The target is the sugar-specific transcriptional regulator TrmB from Nitrososphaerota.

Target sequence: MEKSLLIQYLGDTPKLRIIDFFLENRSDYSKKEIIENTGISKTTFYKVWDDLVQFGIVKETRKYGMAQLYTLDESNPVIKKFMALDAELAKQAMKKATNKLAVAS

Starting nanobody, numbered sequentially rather than by an antibody scheme: QVQLVESGGGLVQAGGSLRLSCAASRNPPGLPISAWFRRAPGKEREFVAAIYTRSGDAYYADSVKGRFTISRDHAKNTVSLQMNSLRPEDTAVYYCAIARTFRLILLPEGYDYWGQGTRVTVSA

A model of the two together, with the target as the first chain:
């Protein structure tokens, strides 16, 4: 599967995979679902998860059955800057695509 | 399987407005680019507008810039095209499409899923 522009630009790290997953999937998820969808090992996930909670990157939403669900804290200025960077990378990719098409024709 | 269904097409006089909507039958995974294309009679499909759904940033063909607005409703998982100041040359079947990659965003070949189209006719 092709990596997102954010991952391609900044590198493929566990913390960034989790952020990128939530930028693509605007809902809340259990830890199990996040692990399954990001492909991060269980050991690595729990190590970086504590950092994400501590720095307010993710937040609790609701419980579904016995599972606690989480989402990205979009009010966090750090997350706003990741979103802004993601948007800028996309803008430049779209401009580059139009320039290549115009030149090649 | 993702099915895209367009609505909002119809007959309108030049200078008028229409709003097209595109609804997905399921939440499409990992497809962050939504777009509108159109096909006038006897012509190939041409790019109209695209939106990066993660940011809401949009890009437009020069022929529609300033007149058309693409937008996404996060709550309804729909993408819309507001078409203002319509001209007879805007007459076409309008298609919504979604893609994973930016490589070919101006070309139909870059898109993974397509709607069946909605007809827009602009009379003089």
């Amino acid at each position: 599967m092709e990596k997102s522009l954010l991952i391609q630009y900044l590198g493929d790290t566990p913390k960034l995979r989790i952020i990128d997953f939530f930028l693509e999937n605007r809902s809340d998820y259990s830890k199990k679902e996040i692990i399954e969808n990001t492909g991060i090992s269980k050991t690595t996930f729990y190590k970086v998860w504590d950092d994400l909670v501590q720095f307010g990157i993710v937040k609790e939403t609701r419980k579904y059955g016995m599972a606690q669900l989480y989402t990205l804290d979009e009010s966090n200025p750090v997350i706003k800057k990741f979103m802004a960077l993601d948007a800028e990378l996309a803008k430049q990719a779209m401009k580059k695509a139009t320039n290549k098409l115009a030149v090649a024709s | 399987q993702v099915q895209l269904v367009e609505s909002g097409g119809g007959l309108v006089q030049a200078g008028g407005s229409l709003r097209l909507s595109c609804a997905a039958s399921r939440n499409p995974p990992g497809l962050p680019i939504s777009a509108w294309f159109r096909r006038a009679p006897g012509k190939e499909r041409e790019f109209v507008a695209a939106i990066y759904t993660r940011s809401g940033d949009a890009y437009y063909a020069d022929s529609v810039k300033g007149r058309f607005t693409i937008s996404r409703d996060h709550a309804k998982n729909t993408v819309s095209l507001q078409m203002n100041s319509l001209r007879p040359e805007d007459t076409a079947v309008y298609y919504c499409a979604i893609a994973r990659t930016f490589r070919l965003i101006l070309l139909p070949e870059g898109y993974d899923y397509w709607g069946q189209g909605t007809r827009v006719t602009v009379s003089a």

All structures and binding outcomes here are computed predictions, and none has been measured in the lab.

## Y52R and I105D

Y52R with I105D is likely a major setback against the starting design, our first reference. The binder's Y52, in CDR2, hydrogen bonds to target D86 and rests against both D86 and A90, while I105, in CDR3, lies against target M94 and A97. The variant cannot be placed on the target with confidence. Putting charges against this largely nonpolar stretch of helix is a plausible cause, though the two mutations cannot be judged separately.

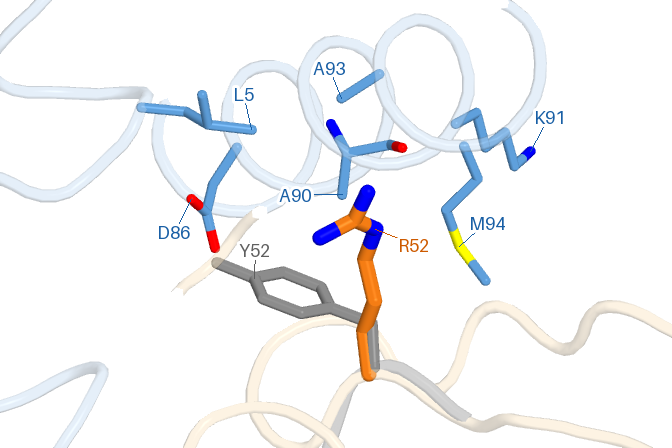
Y52R laid onto the reference pose, with the old side chain in gray, the new one in orange, and target residues including D86 and A90 in blue. Throughout, dashed lines are the polar contacts of just the one model drawn; a bond that most other predictions lack is treated as absent in the text.

## S55M

The S55M variant is predicted to bind worse than the reference. The small CDR2 serine sits against target A87, and with methionine there, no reliable binding arrangement emerges. There may be too little room beside the helix for a longer side chain.

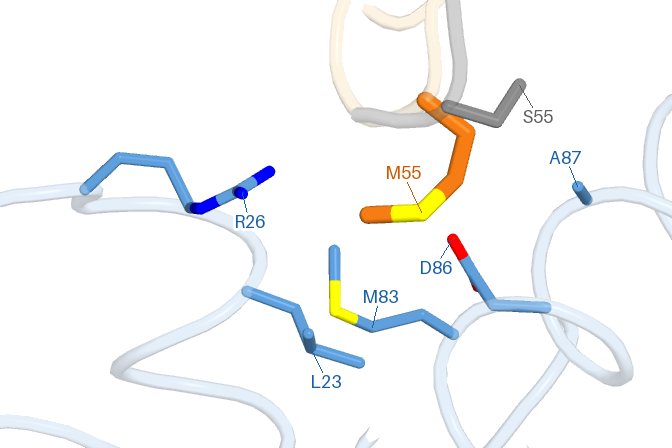
S55M with nearby target residues, including M83, D86 and A87.

## P32D and F102P

With P32D and F102P, predicted binding deteriorates sharply. The binder's P32, in CDR1, only grazes target E24, but F102, in CDR3, covers a hydrophobic patch made of target L5, A90, A93 and M94. The variant's position on the target is uncertain. Proline would remove the aromatic ring and constrain the loop's backbone, making it a natural suspect, but a new aspartate near target E24 could also hurt.

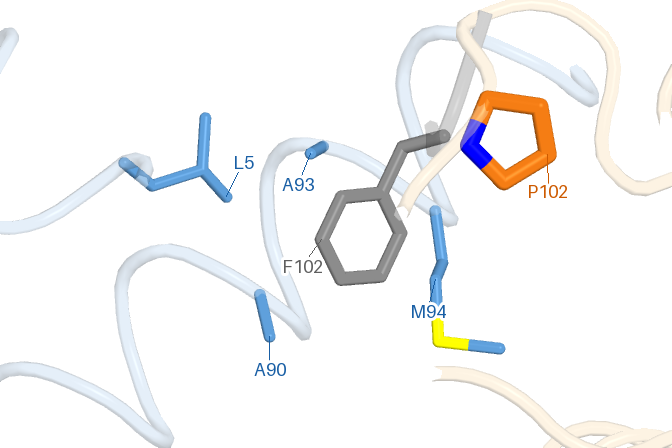
F102P laid onto the reference pose, beside target L5, A90, A93 and M94.

## R103E and L107W

The CDR3 pair R103E and L107W is likely an improvement, and this variant becomes the reference. Binder position 103 gives up a salt bridge with target E2, and the new glutamate just brushes target A97. At position 107, leucine has no consistent partner, whereas tryptophan reaches target L101.

The added hydrophobic contact is a tempting explanation, but this comparison cannot assign credit to either mutation. It does show that a design can lose a salt bridge and still come out ahead in the predictions.

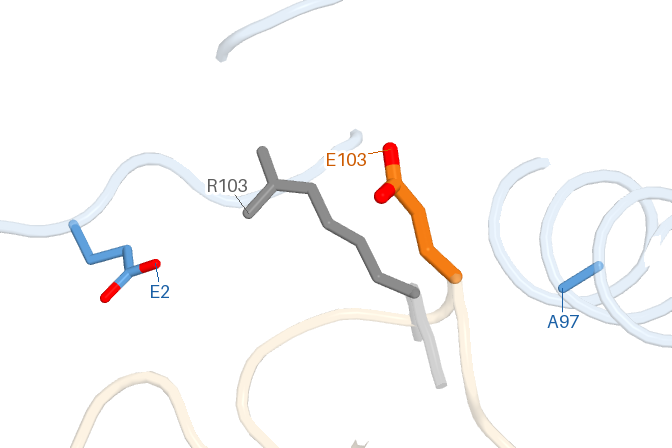
R103E with target E2 and A97.

## R54D

Compared with the new reference, the R54D variant is predicted to bind far worse. R54, in the binder's CDR2, forms salt bridges with target D20, E24 and D86, leans on L23 and E24, and makes a backbone hydrogen bond with R26. The aspartate variant has no dependable modelled complex. A short, negative side chain in this acidic cluster probably replaces attraction with repulsion.

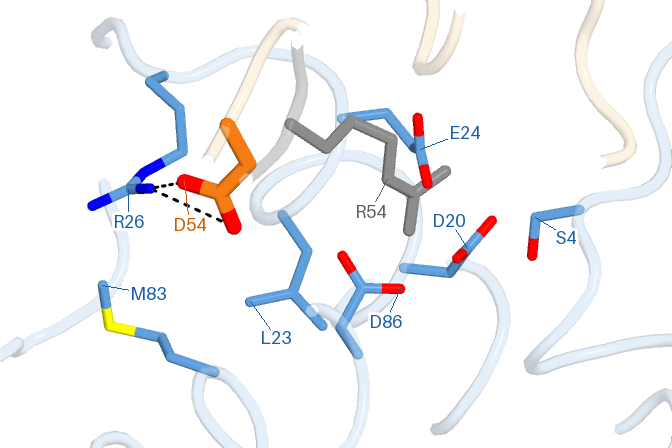
R54D among target residues including D20, E24, R26 and D86.

## E103Y

With E103Y, modelled binding weakens. The binder's glutamate has only a glancing contact with target A97, and tyrosine finds no lasting partner. Binder I105 picks up a contact with A97, but the variant still falls behind, for reasons the contacts leave unclear.

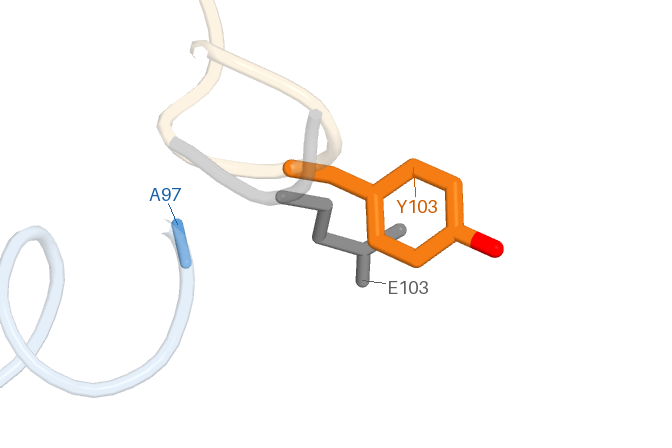
E103Y beside target A97.

## W107R

W107R is likely a wash, so tryptophan stays. Arginine loses the contact with target L101 and makes no stable replacement. That such a different side chain is tolerated suggests this CDR3 contact contributes little.

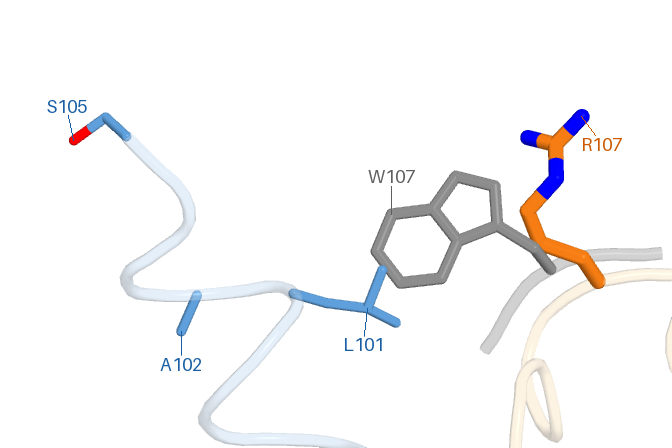
W107R with target L101, A102 and S105.

## D57G and E103R

The variant carrying D57G and E103R is predicted to bind about as well as the reference, and neither mutation is kept. In CDR2, D57 rests against target K91, while glycine only skims A87 and M94. The restored arginine in CDR3 hydrogen bonds to the backbone of target V103 and A104, rather than pairing with E2 again.

Other contacts shift too. Binder S55 gains contact with target D86 and a hydrogen bond to the A87 backbone, and binder Y59 meets target K95. Meanwhile, binder Y52 loses its hydrogen bond and packing with target D86, and binder L106 leaves target L101. These gains and losses may roughly cancel.

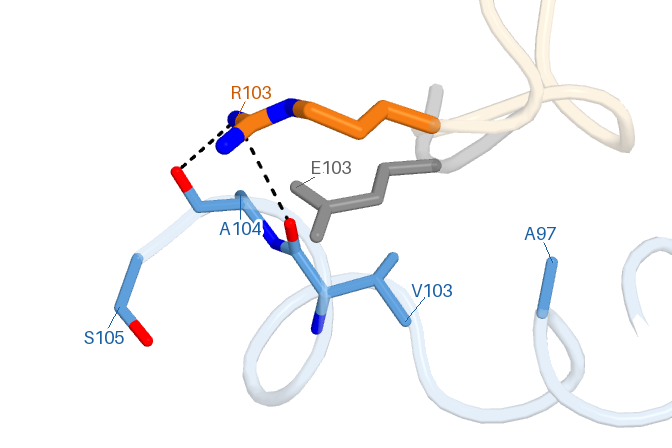
E103R with target A97, V103, A104 and S105.

## E103L

With E103L, predicted binding falls below the reference. Like tyrosine, leucine gives up the faint touch on target A97 without settling against anything else. This CDR3 position may be exposed to solvent, where a greasy side chain would have little to offer.

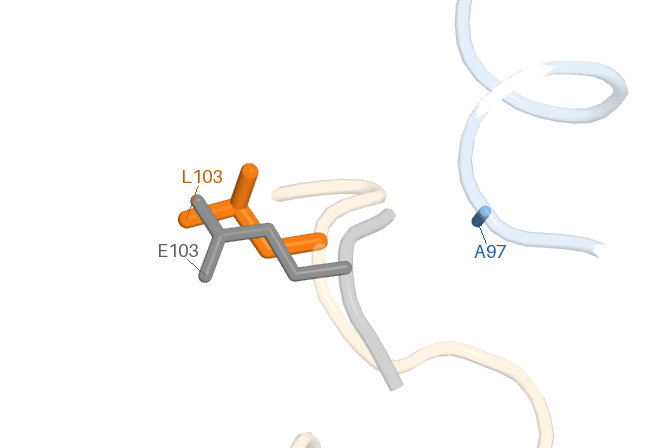
E103L beside target A97.

## L106F

L106F likely makes little difference, and the reference keeps its leucine. This CDR3 residue already lies against target T98 and L101. Phenylalanine holds both contacts and adds A97, so the site appears to have room for a larger hydrophobic group without rewarding it.

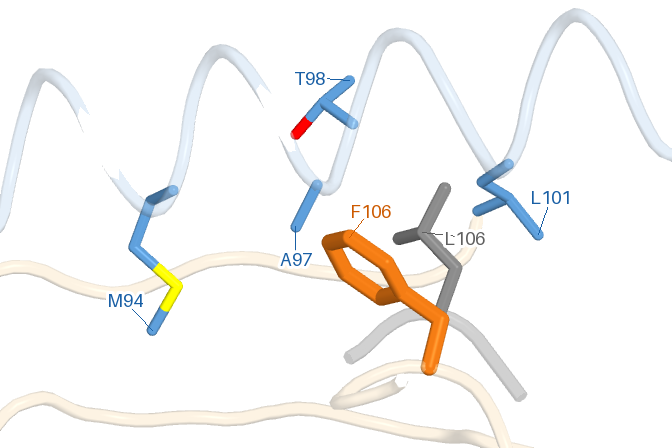
L106F with target M94, A97, T98 and L101.

## N27S and Y52W

The variant with N27S and Y52W is computed to bind far worse than the reference. Binder N27, in CDR1, makes only marginal contact with target N25, whereas Y52 fits against target D86 and A90. No convincing complex is predicted for the pair. Tryptophan is bulkier than tyrosine and lacks its hydroxyl, which could disrupt the hydrogen bond to D86, though a contribution from N27S cannot be excluded.

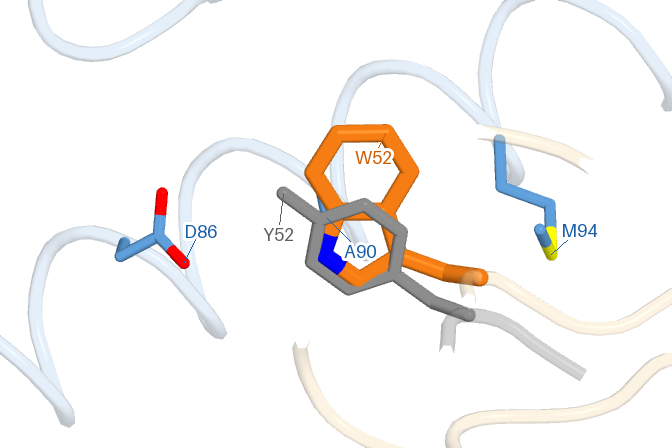
Y52W with target D86, A90 and M94.

## R54H

With R54H, expected binding drops steeply, and the binder can no longer be positioned reliably. Histidine is shorter than arginine and mostly uncharged at neutral pH, so it is poorly equipped to bridge target D20, E24 and D86. Together with R54D, this suggests that avoiding a negative charge is not enough: the site seems to need arginine's positive charge, its reach, or both.

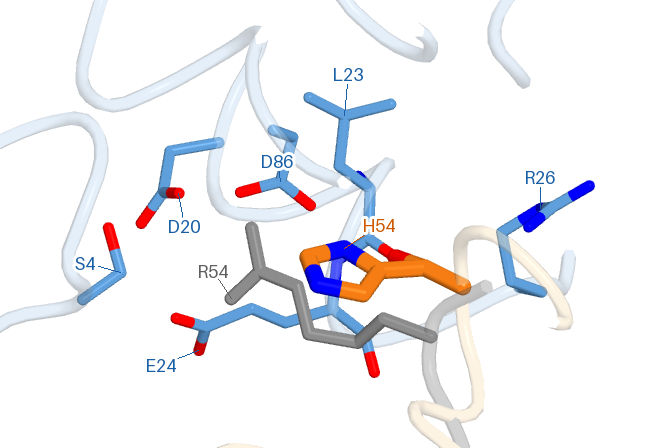
R54H among target residues including D20, L23, E24 and D86.

## L104I

L104I is likely a setback. Neither side chain makes a persistent contact with the target, so the interface offers no direct explanation. Isoleucine branches closer to the backbone and might alter the shape that CDR3 prefers.

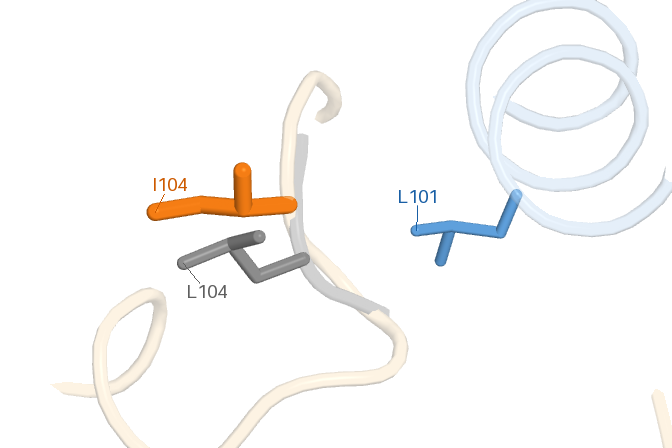
L104I with target L101.

## W107S

The W107S variant is predicted to be roughly equivalent to the reference, which stays unchanged. Serine keeps only a trace of tryptophan's contact with target L101. Since both serine and arginine can stand in here, the earlier gain from R103E and L107W may owe more to the glutamate, although neither mutation is tested alone on the starting design.

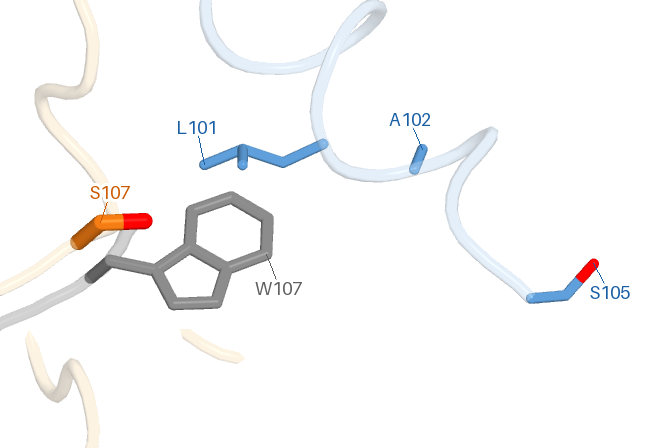
W107S with target L101, A102 and S105.

## Y52L

With Y52L, computed binding declines. Leucine still sits against target A90 and also reaches M94, but it loses tyrosine's hydrogen bond and packing with D86. This variant isolates binder position 52, and it suggests that hydrophobic contact alone cannot replace a ring tipped with a hydrogen bond donor.

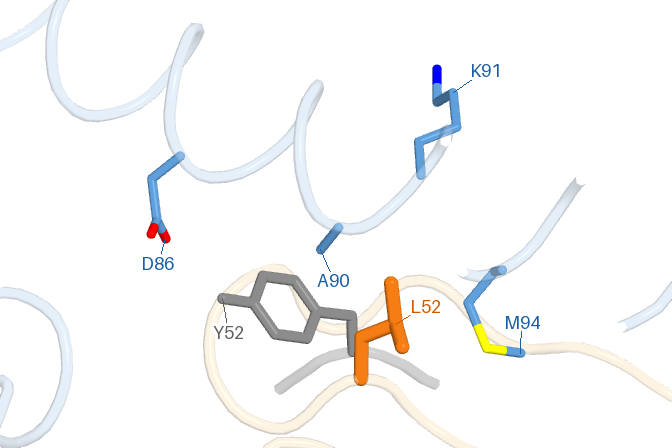
Y52L with target D86, A90, K91 and M94.

## F102L

F102L is likely a step backward. Leucine touches the same target residues as phenylalanine: L5, A90, A93 and M94. The difference presumably lies in how well they fit, with a broad, flat ring covering the patch more fully than a smaller, branched side chain.

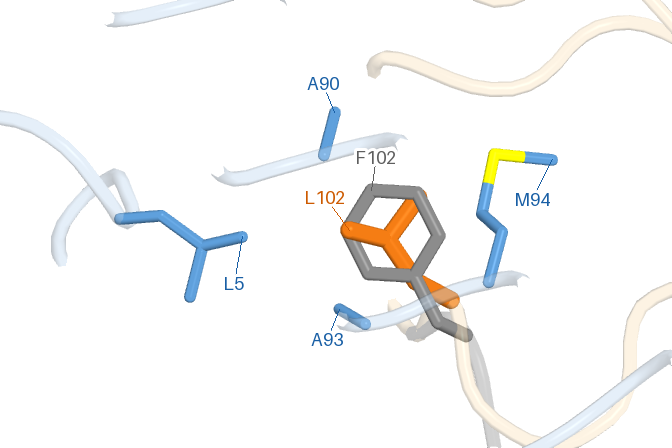
F102L with target L5, A90, A93 and M94.

## E103I

Set against the reference, the E103I variant is predicted to bind less well. The light contact with target A97 disappears, and isoleucine forms no steady one of its own. Tyrosine, leucine and isoleucine all trail glutamate at this binder position, which may reflect solvent exposure or loop shape more than direct contact.

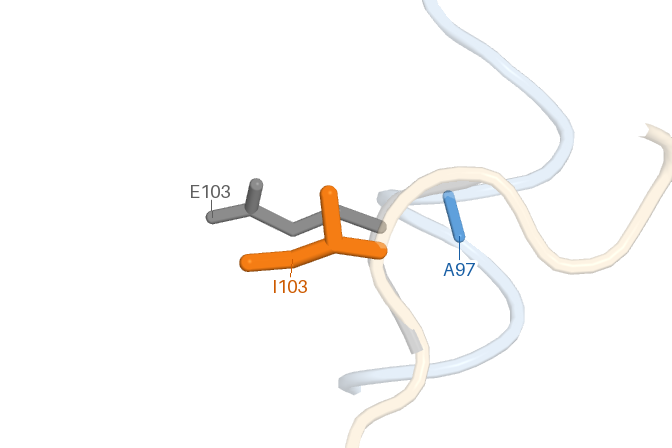
E103I beside target A97.

## L31Y

With L31Y, predicted binding improves, and the mutation joins R103E and L107W in the reference. Leucine and tyrosine at this CDR1 position both make only the slightest contact with target E24, so the contacts do not account for the gain.

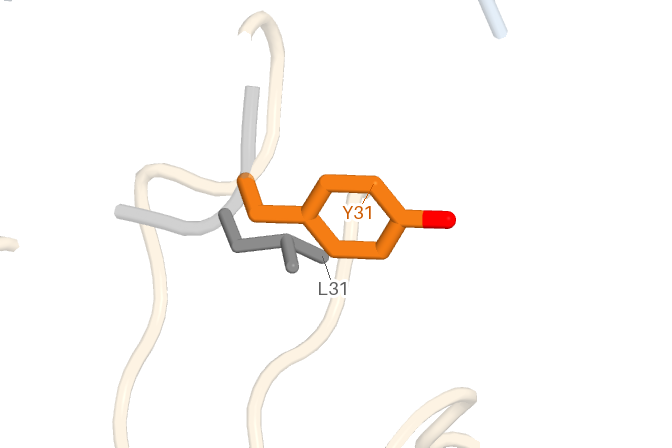
L31Y, with no target residue close enough to be drawn.

## I105L

I105L is likely an improvement, and it is carried forward. Both side chains lie against target M94, and the contact changes occur elsewhere. Binder D57 gains a salt bridge with target K91, binder Y59 loses its contact with M94, and the framework residue R72 comes close to target R26, a potentially unfavorable meeting of positive charges. Leucine's different branching may let the binder settle a little differently, with the salt bridge helping to outweigh the costs.

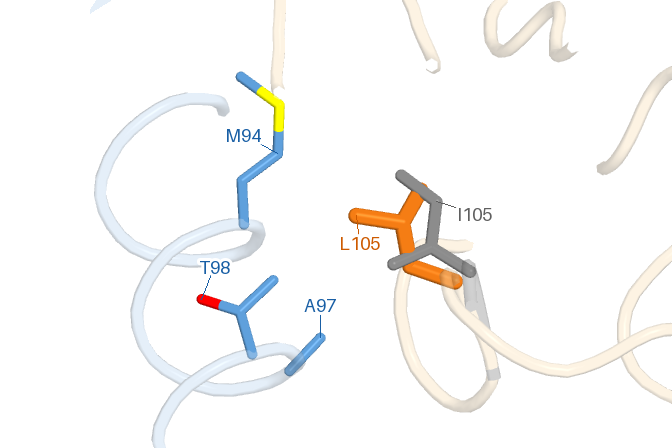
I105L with target M94, A97 and T98.

## The final design

The best variant overall combines L31Y, R103E, I105L and L107W. It is predicted to bind far better than the starting design, and its interface is modelled with confidence.

Final sequence: QVQLVESGGGLVQAGGSLRLSCAASRNPPGYPISAWFRRAPGKEREFVAAIYTRSGDAYYADSVKGRFTISRDHAKNTVSLQMNSLRPEDTAVYYCAIARTFELLLWPEGYDYWGQGTRVTVSA

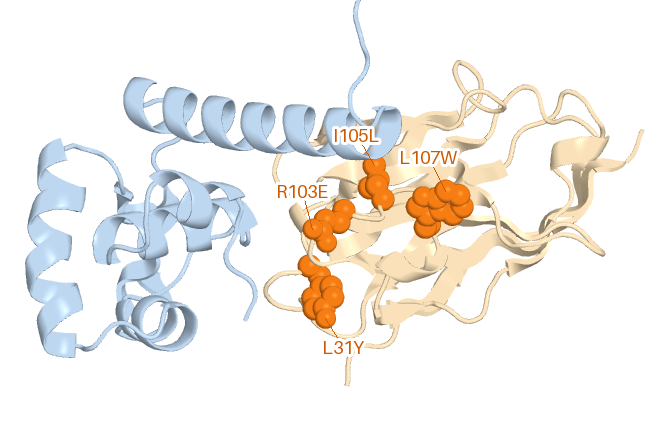
The final complex, with the target in pale blue, the binder in pale orange, and side chains that differ from the start as orange spheres.

## What TrmB wants from a binder

The predictions favor an interface built around three binder residues. Position 54 wants arginine, long and positively charged, to engage target D20, E24 and D86. Position 52 wants tyrosine, which combines packing against target A90 with a hydrogen bond to D86. Position 102 wants phenylalanine over the hydrophobic patch of target L5, A90, A93 and M94. Leucine falls short at both aromatic positions.

Around that core, the predictions favor a small serine at 55 beside target A87, leucine at 105 against target M94, and either leucine or phenylalanine at 106 against target T98. They also prefer tyrosine to leucine at 31, leucine to isoleucine at 104, and glutamate to hydrophobic residues at 103, even though these positions hardly touch the target. Position 107 is permissive, accepting tryptophan, arginine or serine about equally.

The clearest thing to avoid is a short acidic or mostly neutral side chain at 54. Methionine at 55 is also disfavored. Arginine or tryptophan at 52, proline at 102 and aspartate at 105 all deserve caution, though each of their large predicted losses comes alongside a second mutation.